# Nanobody substitutions against a gamma-glutamylcyclotransferase family protein

The target is a gamma-glutamylcyclotransferase family protein from Mesangiospermae.

Target sequence: MAWIQVSALSSSRSISFYSLPLCVLMASHQSLIFTYGTLKKGFANHRVMQDLIGSNDAVYLGRYSTERSFPLVCGPYGIPFLVNLPGQGHRVSGELYAVSPRGLSRVDDLEGTSVGYYERSTIRVHRLEQSDAEENRSGGGSGLVIAAEAYFAHRSYGEDLWRRIGRVGLSEYADTRKYVKRADRPKGWTFIEGIRTFASSN

Starting nanobody, numbered sequentially along the chain: EVQLLESGGGEVQPGGSLRLSCAASGFILRDRSLHWYRQAPGKQREWVSTILNNSRPFYAESVKGRFTISRDNAKNTLYLQMSSLRAEDTAVYYCARNKDKDGYPYVWGQGTLVTVKP

In silico complex, binder last:
Amino acid sequence: MAWIQVSALSSSRSISFYSLPLCVLMASHQSLIFTYGTLKKGFANHRVMQDLIGSNDAVYLGRYSTERSFPLVCGPYGIPFLVNLPGQGHRVSGELYAVSPRGLSRVDDLEGTSVGYYERSTIRVHRLEQSDAEENRSGGGSGLVIAAEAYFAHRSYGEDLWRRIGRVGLSEYADTRKYVKRADRPKGWTFIEGIRTFASSN
Amino acid sequence: EVQLLESGGGEVQPGGSLRLSCAASGFILRDRSLHWYRQAPGKQREWVSTILNNSRPFYAESVKGRFTISRDNAKNTLYLQMSSLRAEDTAVYYCARNKDKDGYPYVWGQGTLVTVKP
Repeated sequence: MAWIQVSALSSSRSISFYSLPLCVLMASHQSLIFTYGTLKKGFANHRVMQDLIGSNDAVYLGRYSTERSFPLVCGPYGIPFLVNLPGQGHRVSGELYAVSPRGLSRVDDLEGTSVGYYERSTIRVHRLEQSDAEENRSGGGSGLVIAAEAYFAHRSYGEDLWRRIGRVGLSEYADTRKYVKRADRPKGWTFIEGIRTFASSN
Repeated sequence: EVQLLESGGGEVQPGGSLRLSCAASGFILRDRSLHWYRQAPGKQREWVSTILNNSRPFYAESVKGRFTISRDNAKNTLYLQMSSLRAEDTAVYYCARNKDKDGYPYVWGQGTLVTVKP
């Protein structure tokens, strides 16, 4: 097992097929997803997570906060965007899920990663206690930080969106009054066209 | 009544191994995802490992490659095999189950102490 830590797999493994133990390949497909927006419990797209939990492709791991600050903004149609600019904005609270490879594929589809709507990238997070009494414990020592992934606004528009919003971010996506479901949005416009229209207005 | 009871903790030298057990009663283990958490003195309780009801495992980065989560559905028991133990693994270890289908809040065991001493 020590040789399974062979980070060589992560070092641009190409095609030279040396036999790797199956357990190494299975371990490398683990995915932890930090959700900050409409996938959260009680929010518009949480049904996707409920379906995954029901098909044994996901499990809820609790409430988490980002280790570093990030911009969290509401864009067109009340859609939340996390912008990959560490050190700006606020630390963002959300939920962590363990997802199977099939579950990851389904969440990627929802988030439109193949068409450039969001990008899945690494993010460091730490656990918030289930009890409110433990959430604000600054004197109780450091919490364990873990590596997860989040869906960030795609690089093609994320910084422009942050600038256009005036760089005043949220620590939590909680107000859904402006959210417009995809079915109720103007027909004939892509997600990206909507964002560009929004970003080009003043 | 749903209960989770951990056992197998103890003192061990650095580099040593322990196997923790979590006996479940009041529910069928096979139908649930299960978790191990730990809490070191003066620190928050932190996630260690999760196993889905189809036995797919997940691990915190700090224990990946050293710890193995497993279950025996016939014995209604969850396990954590720990190897290459380090001083930073010293903690009370808890098993947990999600309470409802959305997973919140958790049902917790009482914990078992693991101490890694030189």

Every structure and every change in binding described here is a computed prediction, not a measurement.

## 1. Y104Q

The starting nanobody is the first working design. Its Y104, in CDR3, lies against target Y60 and Q130 and hydrogen-bonds to the Q130 backbone. With Y104Q, predicted affinity for the target worsens sharply.

The candidate has no reliable placement on the target. Glutamine can still form hydrogen bonds, so the likely loss is the flat ring against target Y60.

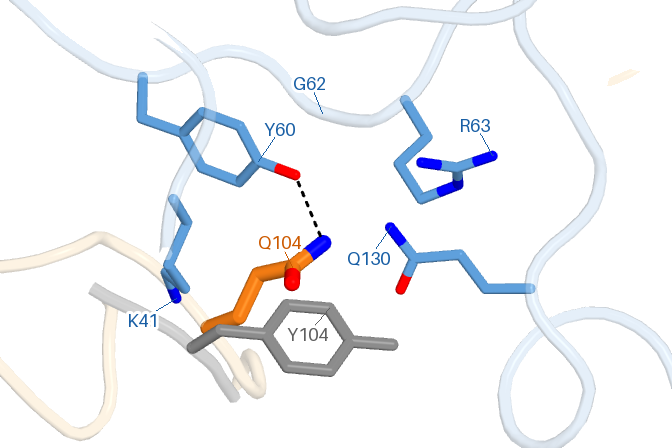
Y104Q, with the old side chain in gray, the new one in orange, and target residues including K41, Y60 and Q130 in blue. These views use one predicted model apiece and draw its polar contacts as dashes; some don't hold up in repeat predictions, and the text doesn't count them.

## 2. Y104F

Y104F keeps the binder's ring beside target Y60 but removes the hydroxyl, the side chain's only means of hydrogen-bonding to target Q130. The prediction is a large regression from the working design.

Its binding geometry is uncertain. Together, the two candidates suggest that this position needs both a ring and some polar character.

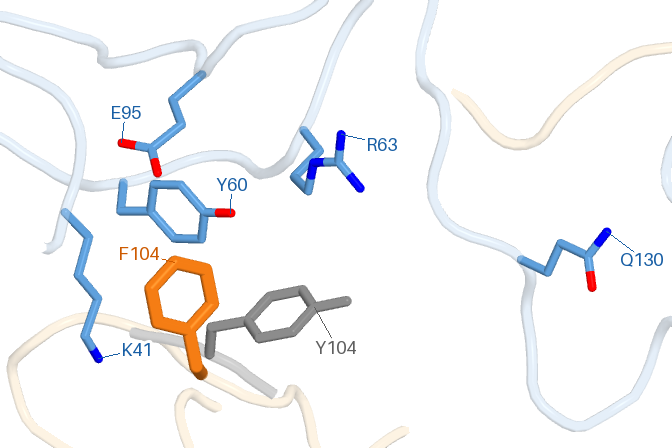
Y104F beside target K41, Y60, E95 and Q130.

## 3. R56T

Binder R56, in CDR2, rests against S100 in a target loop, and R56T makes it short and neutral. Relative to the working design, this makes the modelled interaction far weaker.

No dependable complex emerges, and the old contact alone does not explain why. Threonine branches close to the backbone and may suit this part of CDR2 poorly.

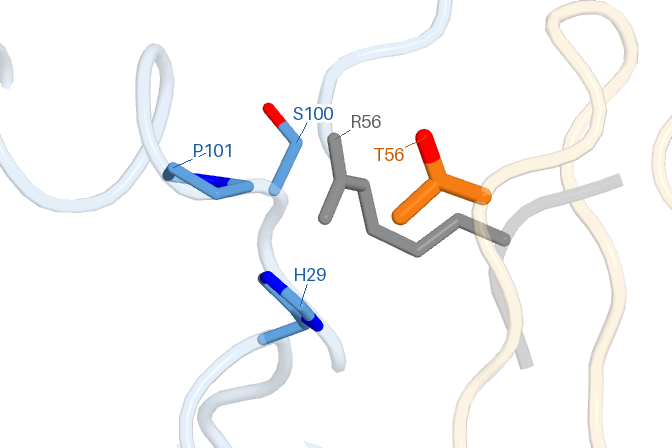
R56T near target H29, S100 and P101.

## 4. T50I

Binder T50, also in CDR2, only grazes V59 and L61 on a target strand. After T50I, computed affinity falls steeply.

The new contacts cannot be assigned with confidence. Isoleucine seems a natural partner for valine and leucine, but it is larger than threonine and lacks its hydroxyl, so it may crowd the strand or remove polar support within the nanobody.

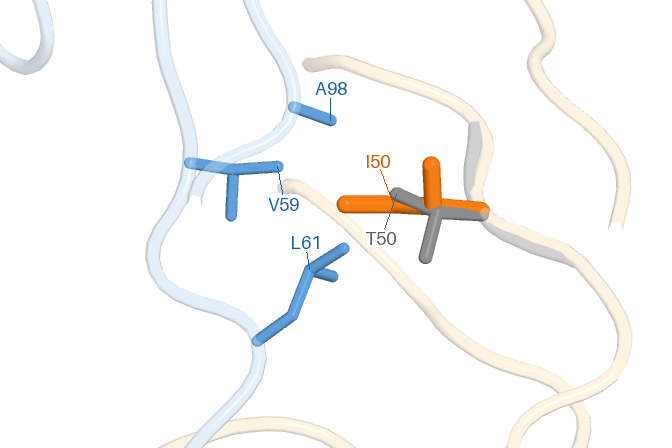
T50I laid onto the earlier design's pose, with target V59, L61 and A98.

## 5. R56P and Y104H

This candidate combines R56P, at the CDR2 contact with target S100, and Y104H, at the CDR3 contact with target Y60 and Q130. The pair is predicted to be a large improvement on the working design, and both substitutions are carried forward.

The nanobody shifts on the target. Its P56 just brushes target A27, while H104 lies against target K41 and Y60. Binder L52 gains contacts with target D57, A58 and V99. In exchange, binder F58 loses its contact with target V99, and hydrogen bonds disappear between binder N53 and target N56 and between binder Y106 and the target L61 backbone.

Proline may stiffen CDR2 in a shape that seats L52 more fully, and histidine offers a compact ring that is still polar. Neither is tried alone, so the gain belongs to the pair.

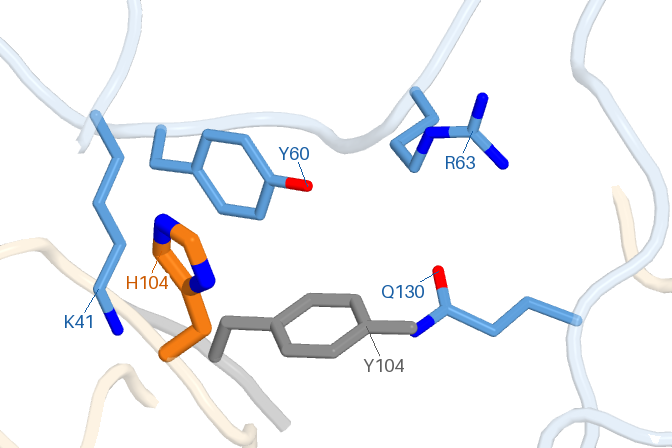
Y104H among target K41, Y60, R63 and Q130.

## 6. G103L

Binder G103, in CDR3, makes only glancing contact with target I53 and Y60. With G103L, expected affinity is much worse.

The model finds no convincing way to dock this candidate. Glycine permits tight turns and close approaches, so leucine may distort the loop or simply lack room.

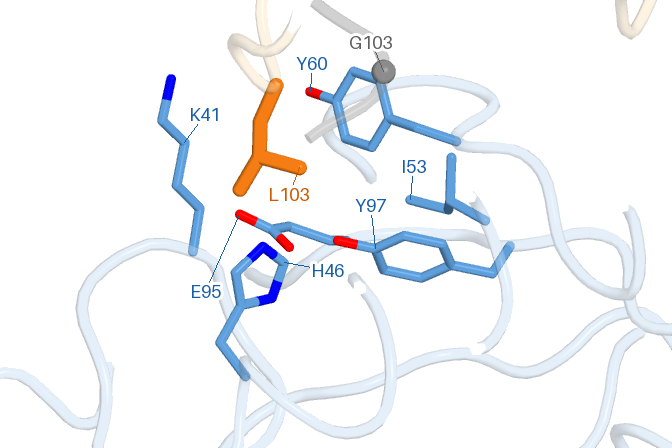
G103L overlaid on the earlier design's pose, with target H46, I53, Y60 and Y97.

## 7. S33D

S33D puts a negative charge in CDR1, where the binder's small serine sits against target V59. The computed result is a severe regression from the working design.

The complex is too uncertain to read. A plausible cause is the cost of stripping water from a carboxylate next to valine, which cannot compensate the charge.

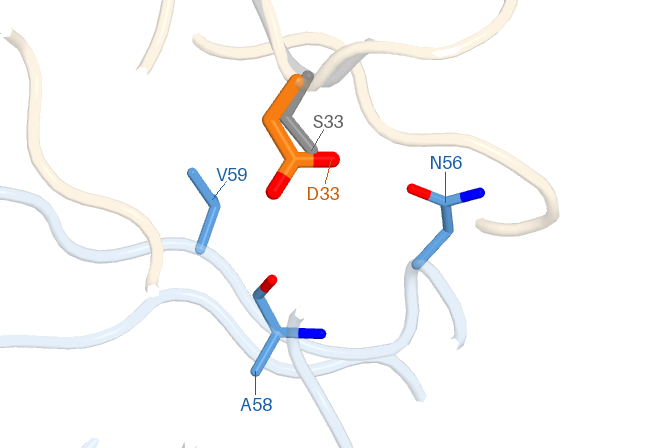
S33D superimposed on the earlier design's pose, with target N56, A58 and V59.

## 8. D31K

D31K reverses the charge of a binder CDR1 residue that only skims target N56. Relative to the working design, it makes the predicted interaction stronger, and it is carried forward.

The lysine also only skims N56. The gains appear in CDR3, where binder D100 forms a salt bridge with target K41 and binder Y106 settles against target L61. Local contacts do not explain this, though the charge reversal may act indirectly through electrostatics or loop positioning.

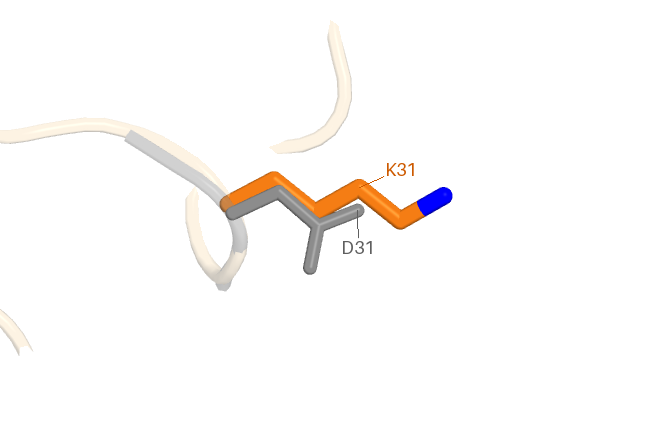
D31K, with no target residue close enough to be drawn.

## 9. F58Y

Binder F58, in CDR2, nestles against target Q30, L32 and A98, and F58Y adds a hydroxyl to its ring. Modelled affinity drops sharply.

No trustworthy arrangement is found. The patch is largely nonpolar and may offer the hydroxyl neither space nor a well-placed partner.

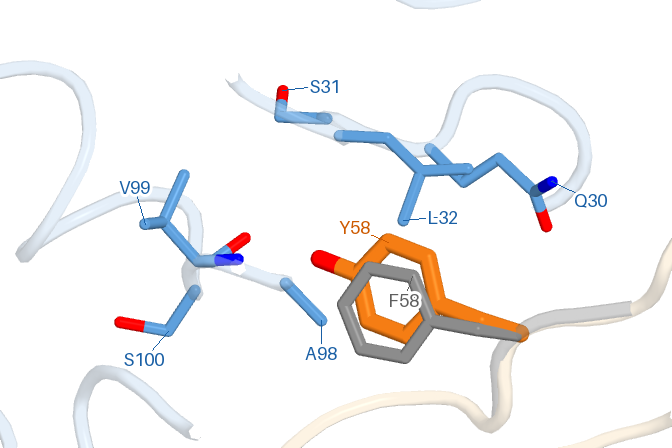
F58Y laid onto the earlier design's pose, with target Q30, L32 and A98.

## 10. N54Y

Binder N54, in CDR2, touches target N56 and hydrogen-bonds to the backbone of target S55 and N56, at the end of a helix. N54Y is predicted to be a major step back from the working design.

Its placement is unresolved. A short amide suits the exposed backbone at a helix end, whereas tyrosine probably holds its polar group too far out to do the same job.

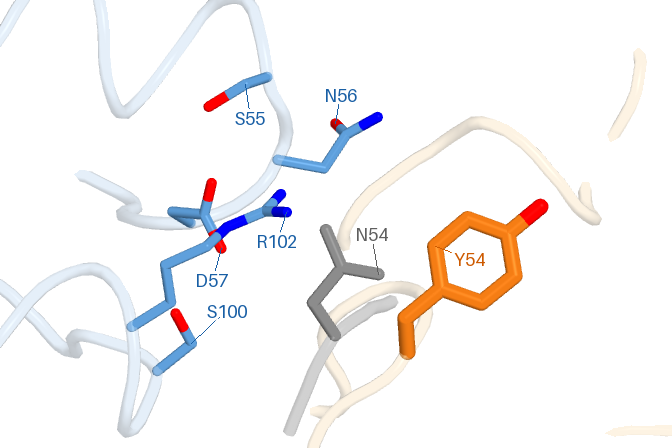
N54Y near target S55, N56, D57 and R102.

## 11. L52W and H104W

L52W enlarges the binder's CDR2 leucine, which contacts target N56 through V59 as well as V99 and S100. H104W enlarges the CDR3 ring against target K41 and Y60. Relative to the working design, the pair makes the computed interaction far weaker.

The candidate lacks a well-defined binding mode. Either tryptophan could be too bulky for its site, and their effects cannot be separated here.

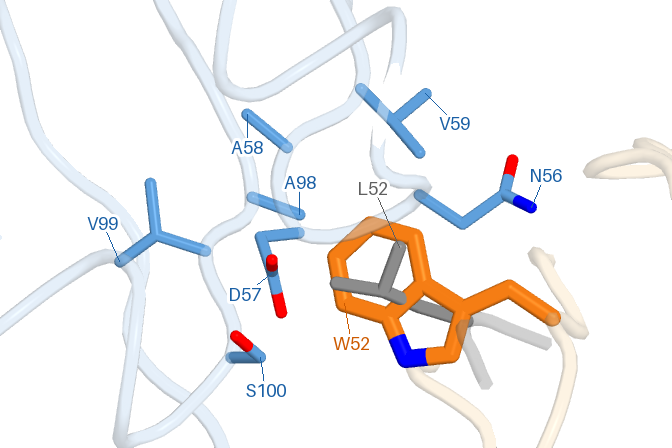
L52W among target N56, D57, V59, V99 and S100.

## 12. F58A

F58A removes the binder ring that meets target Q30, L32 and A98. Predicted affinity worsens greatly.

There are no reliable new contacts to inspect, but alanine probably leaves a gap. Since tyrosine also fares badly, the site seems to favor phenylalanine's particular size and nonpolar edge.

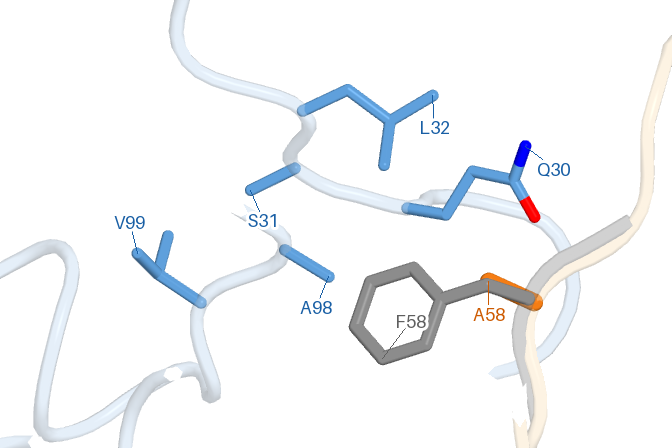
F58A overlaid on the earlier design's pose, with target Q30, L32, A98 and V99.

## 13. H104F

H104F replaces the binder's polar ring beside target K41 and Y60 with a hydrocarbon one. The model gives a large regression from the working design.

The candidate cannot be placed with confidence. Phenylalanine now fares poorly in place of both tyrosine and histidine, which supports the inference that this ring needs a polar group.

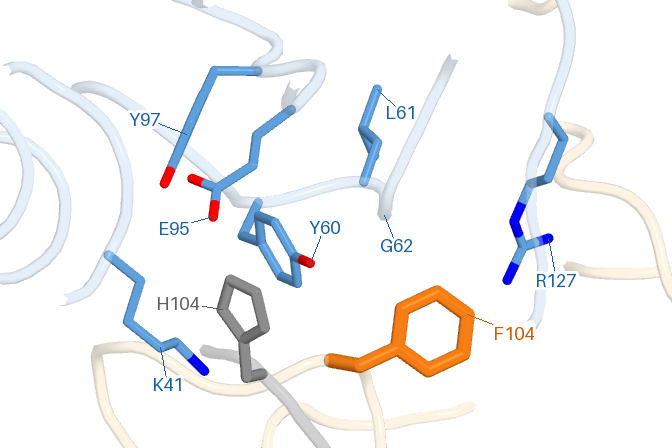
H104F beside target K41, Y60, E95 and Y97.

## 14. L52F

L52F alone changes the binder leucine seated against target N56 through V59, V99 and S100. Relative to the working design, it makes the expected interaction much weaker.

The docking is again uncertain. Phenylalanine is still hydrophobic, so shape is the likelier problem: a broad, rigid ring may not fit where branched leucine does. The candidate containing L52W is consistent with this.

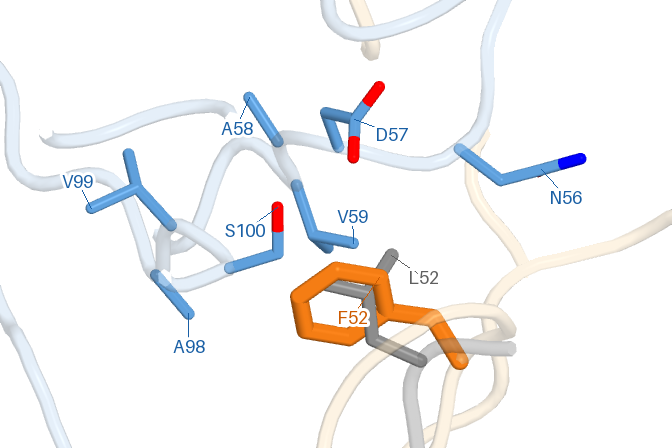
L52F among target N56, A58, V59, V99 and S100.

## 15. Y59A

Binder Y59, in CDR2, hydrogen-bonds through its backbone to target Q30. With Y59A, computed affinity falls a long way.

No credible complex results. Alanine keeps the backbone atoms, so that contact does not explain the loss. The tyrosine may instead brace this stretch of the nanobody from within.

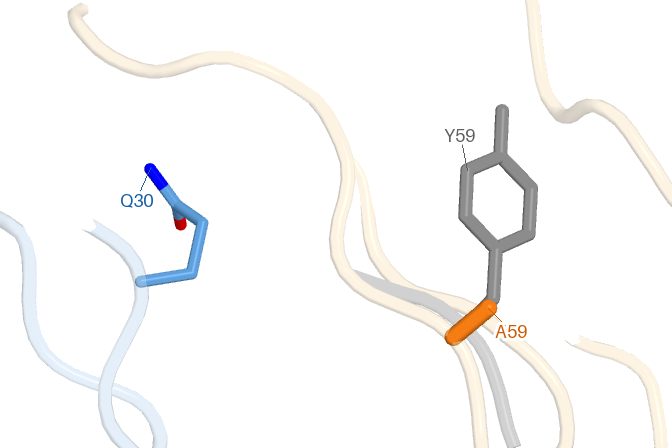
Y59A next to target Q30.

## The highest-ranked design

The best design in the series carries D31K, R56P and Y104H. Its interface is modelled with confidence, and it is predicted to bind far better than the start.

Final sequence: EVQLLESGGGEVQPGGSLRLSCAASGFILRKRSLHWYRQAPGKQREWVSTILNNSPPFYAESVKGRFTISRDNAKNTLYLQMSSLRAEDTAVYYCARNKDKDGHPYVWGQGTLVTVKP

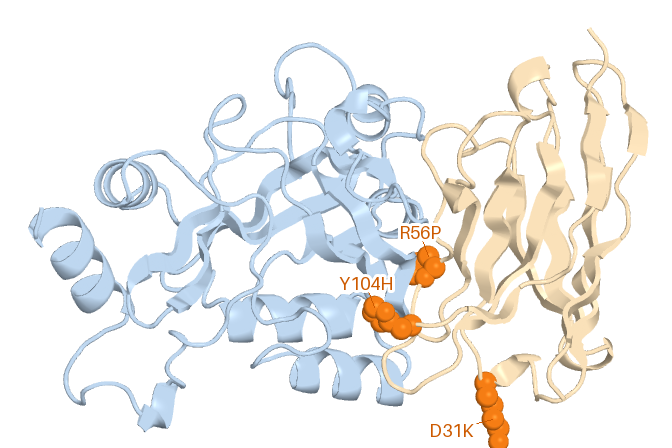
The whole final complex, with the target in pale blue, the binder in pale orange, and side chains that differ from the start as orange spheres.

## What this target wants from a binder

The predictions favor close coverage of the target strand bearing V59, Y60 and L61. Binder S33, H35 and L52 meet target V59, while binder Y37, N98 and Y106 hydrogen-bond to the strand's backbone. The nanobody's framework W47, never varied here, adds hydrophobic contact with target L32, L61 and I146.

In the binder's CDR2, the favored side chains are a modest threonine at 50, a branched leucine at 52, a short amide at 54, a nonpolar ring at 58 and tyrosine at 59. In CDR3, they are glycine at 103 and a polar ring at 104, with histidine ranking best in the company of P56. Acidic binder D100 and D102 pair with target K41, and lysine is preferred to aspartate at binder position 31.

The predictions argue against extra bulk at binder positions 50, 52, 54 and 103, a negative charge at 33, threonine at 56, tyrosine at 58, alanine at 58 or 59, and glutamine or phenylalanine at 104. Even a single hydroxyl, added or removed, can carry a large predicted cost on this surface.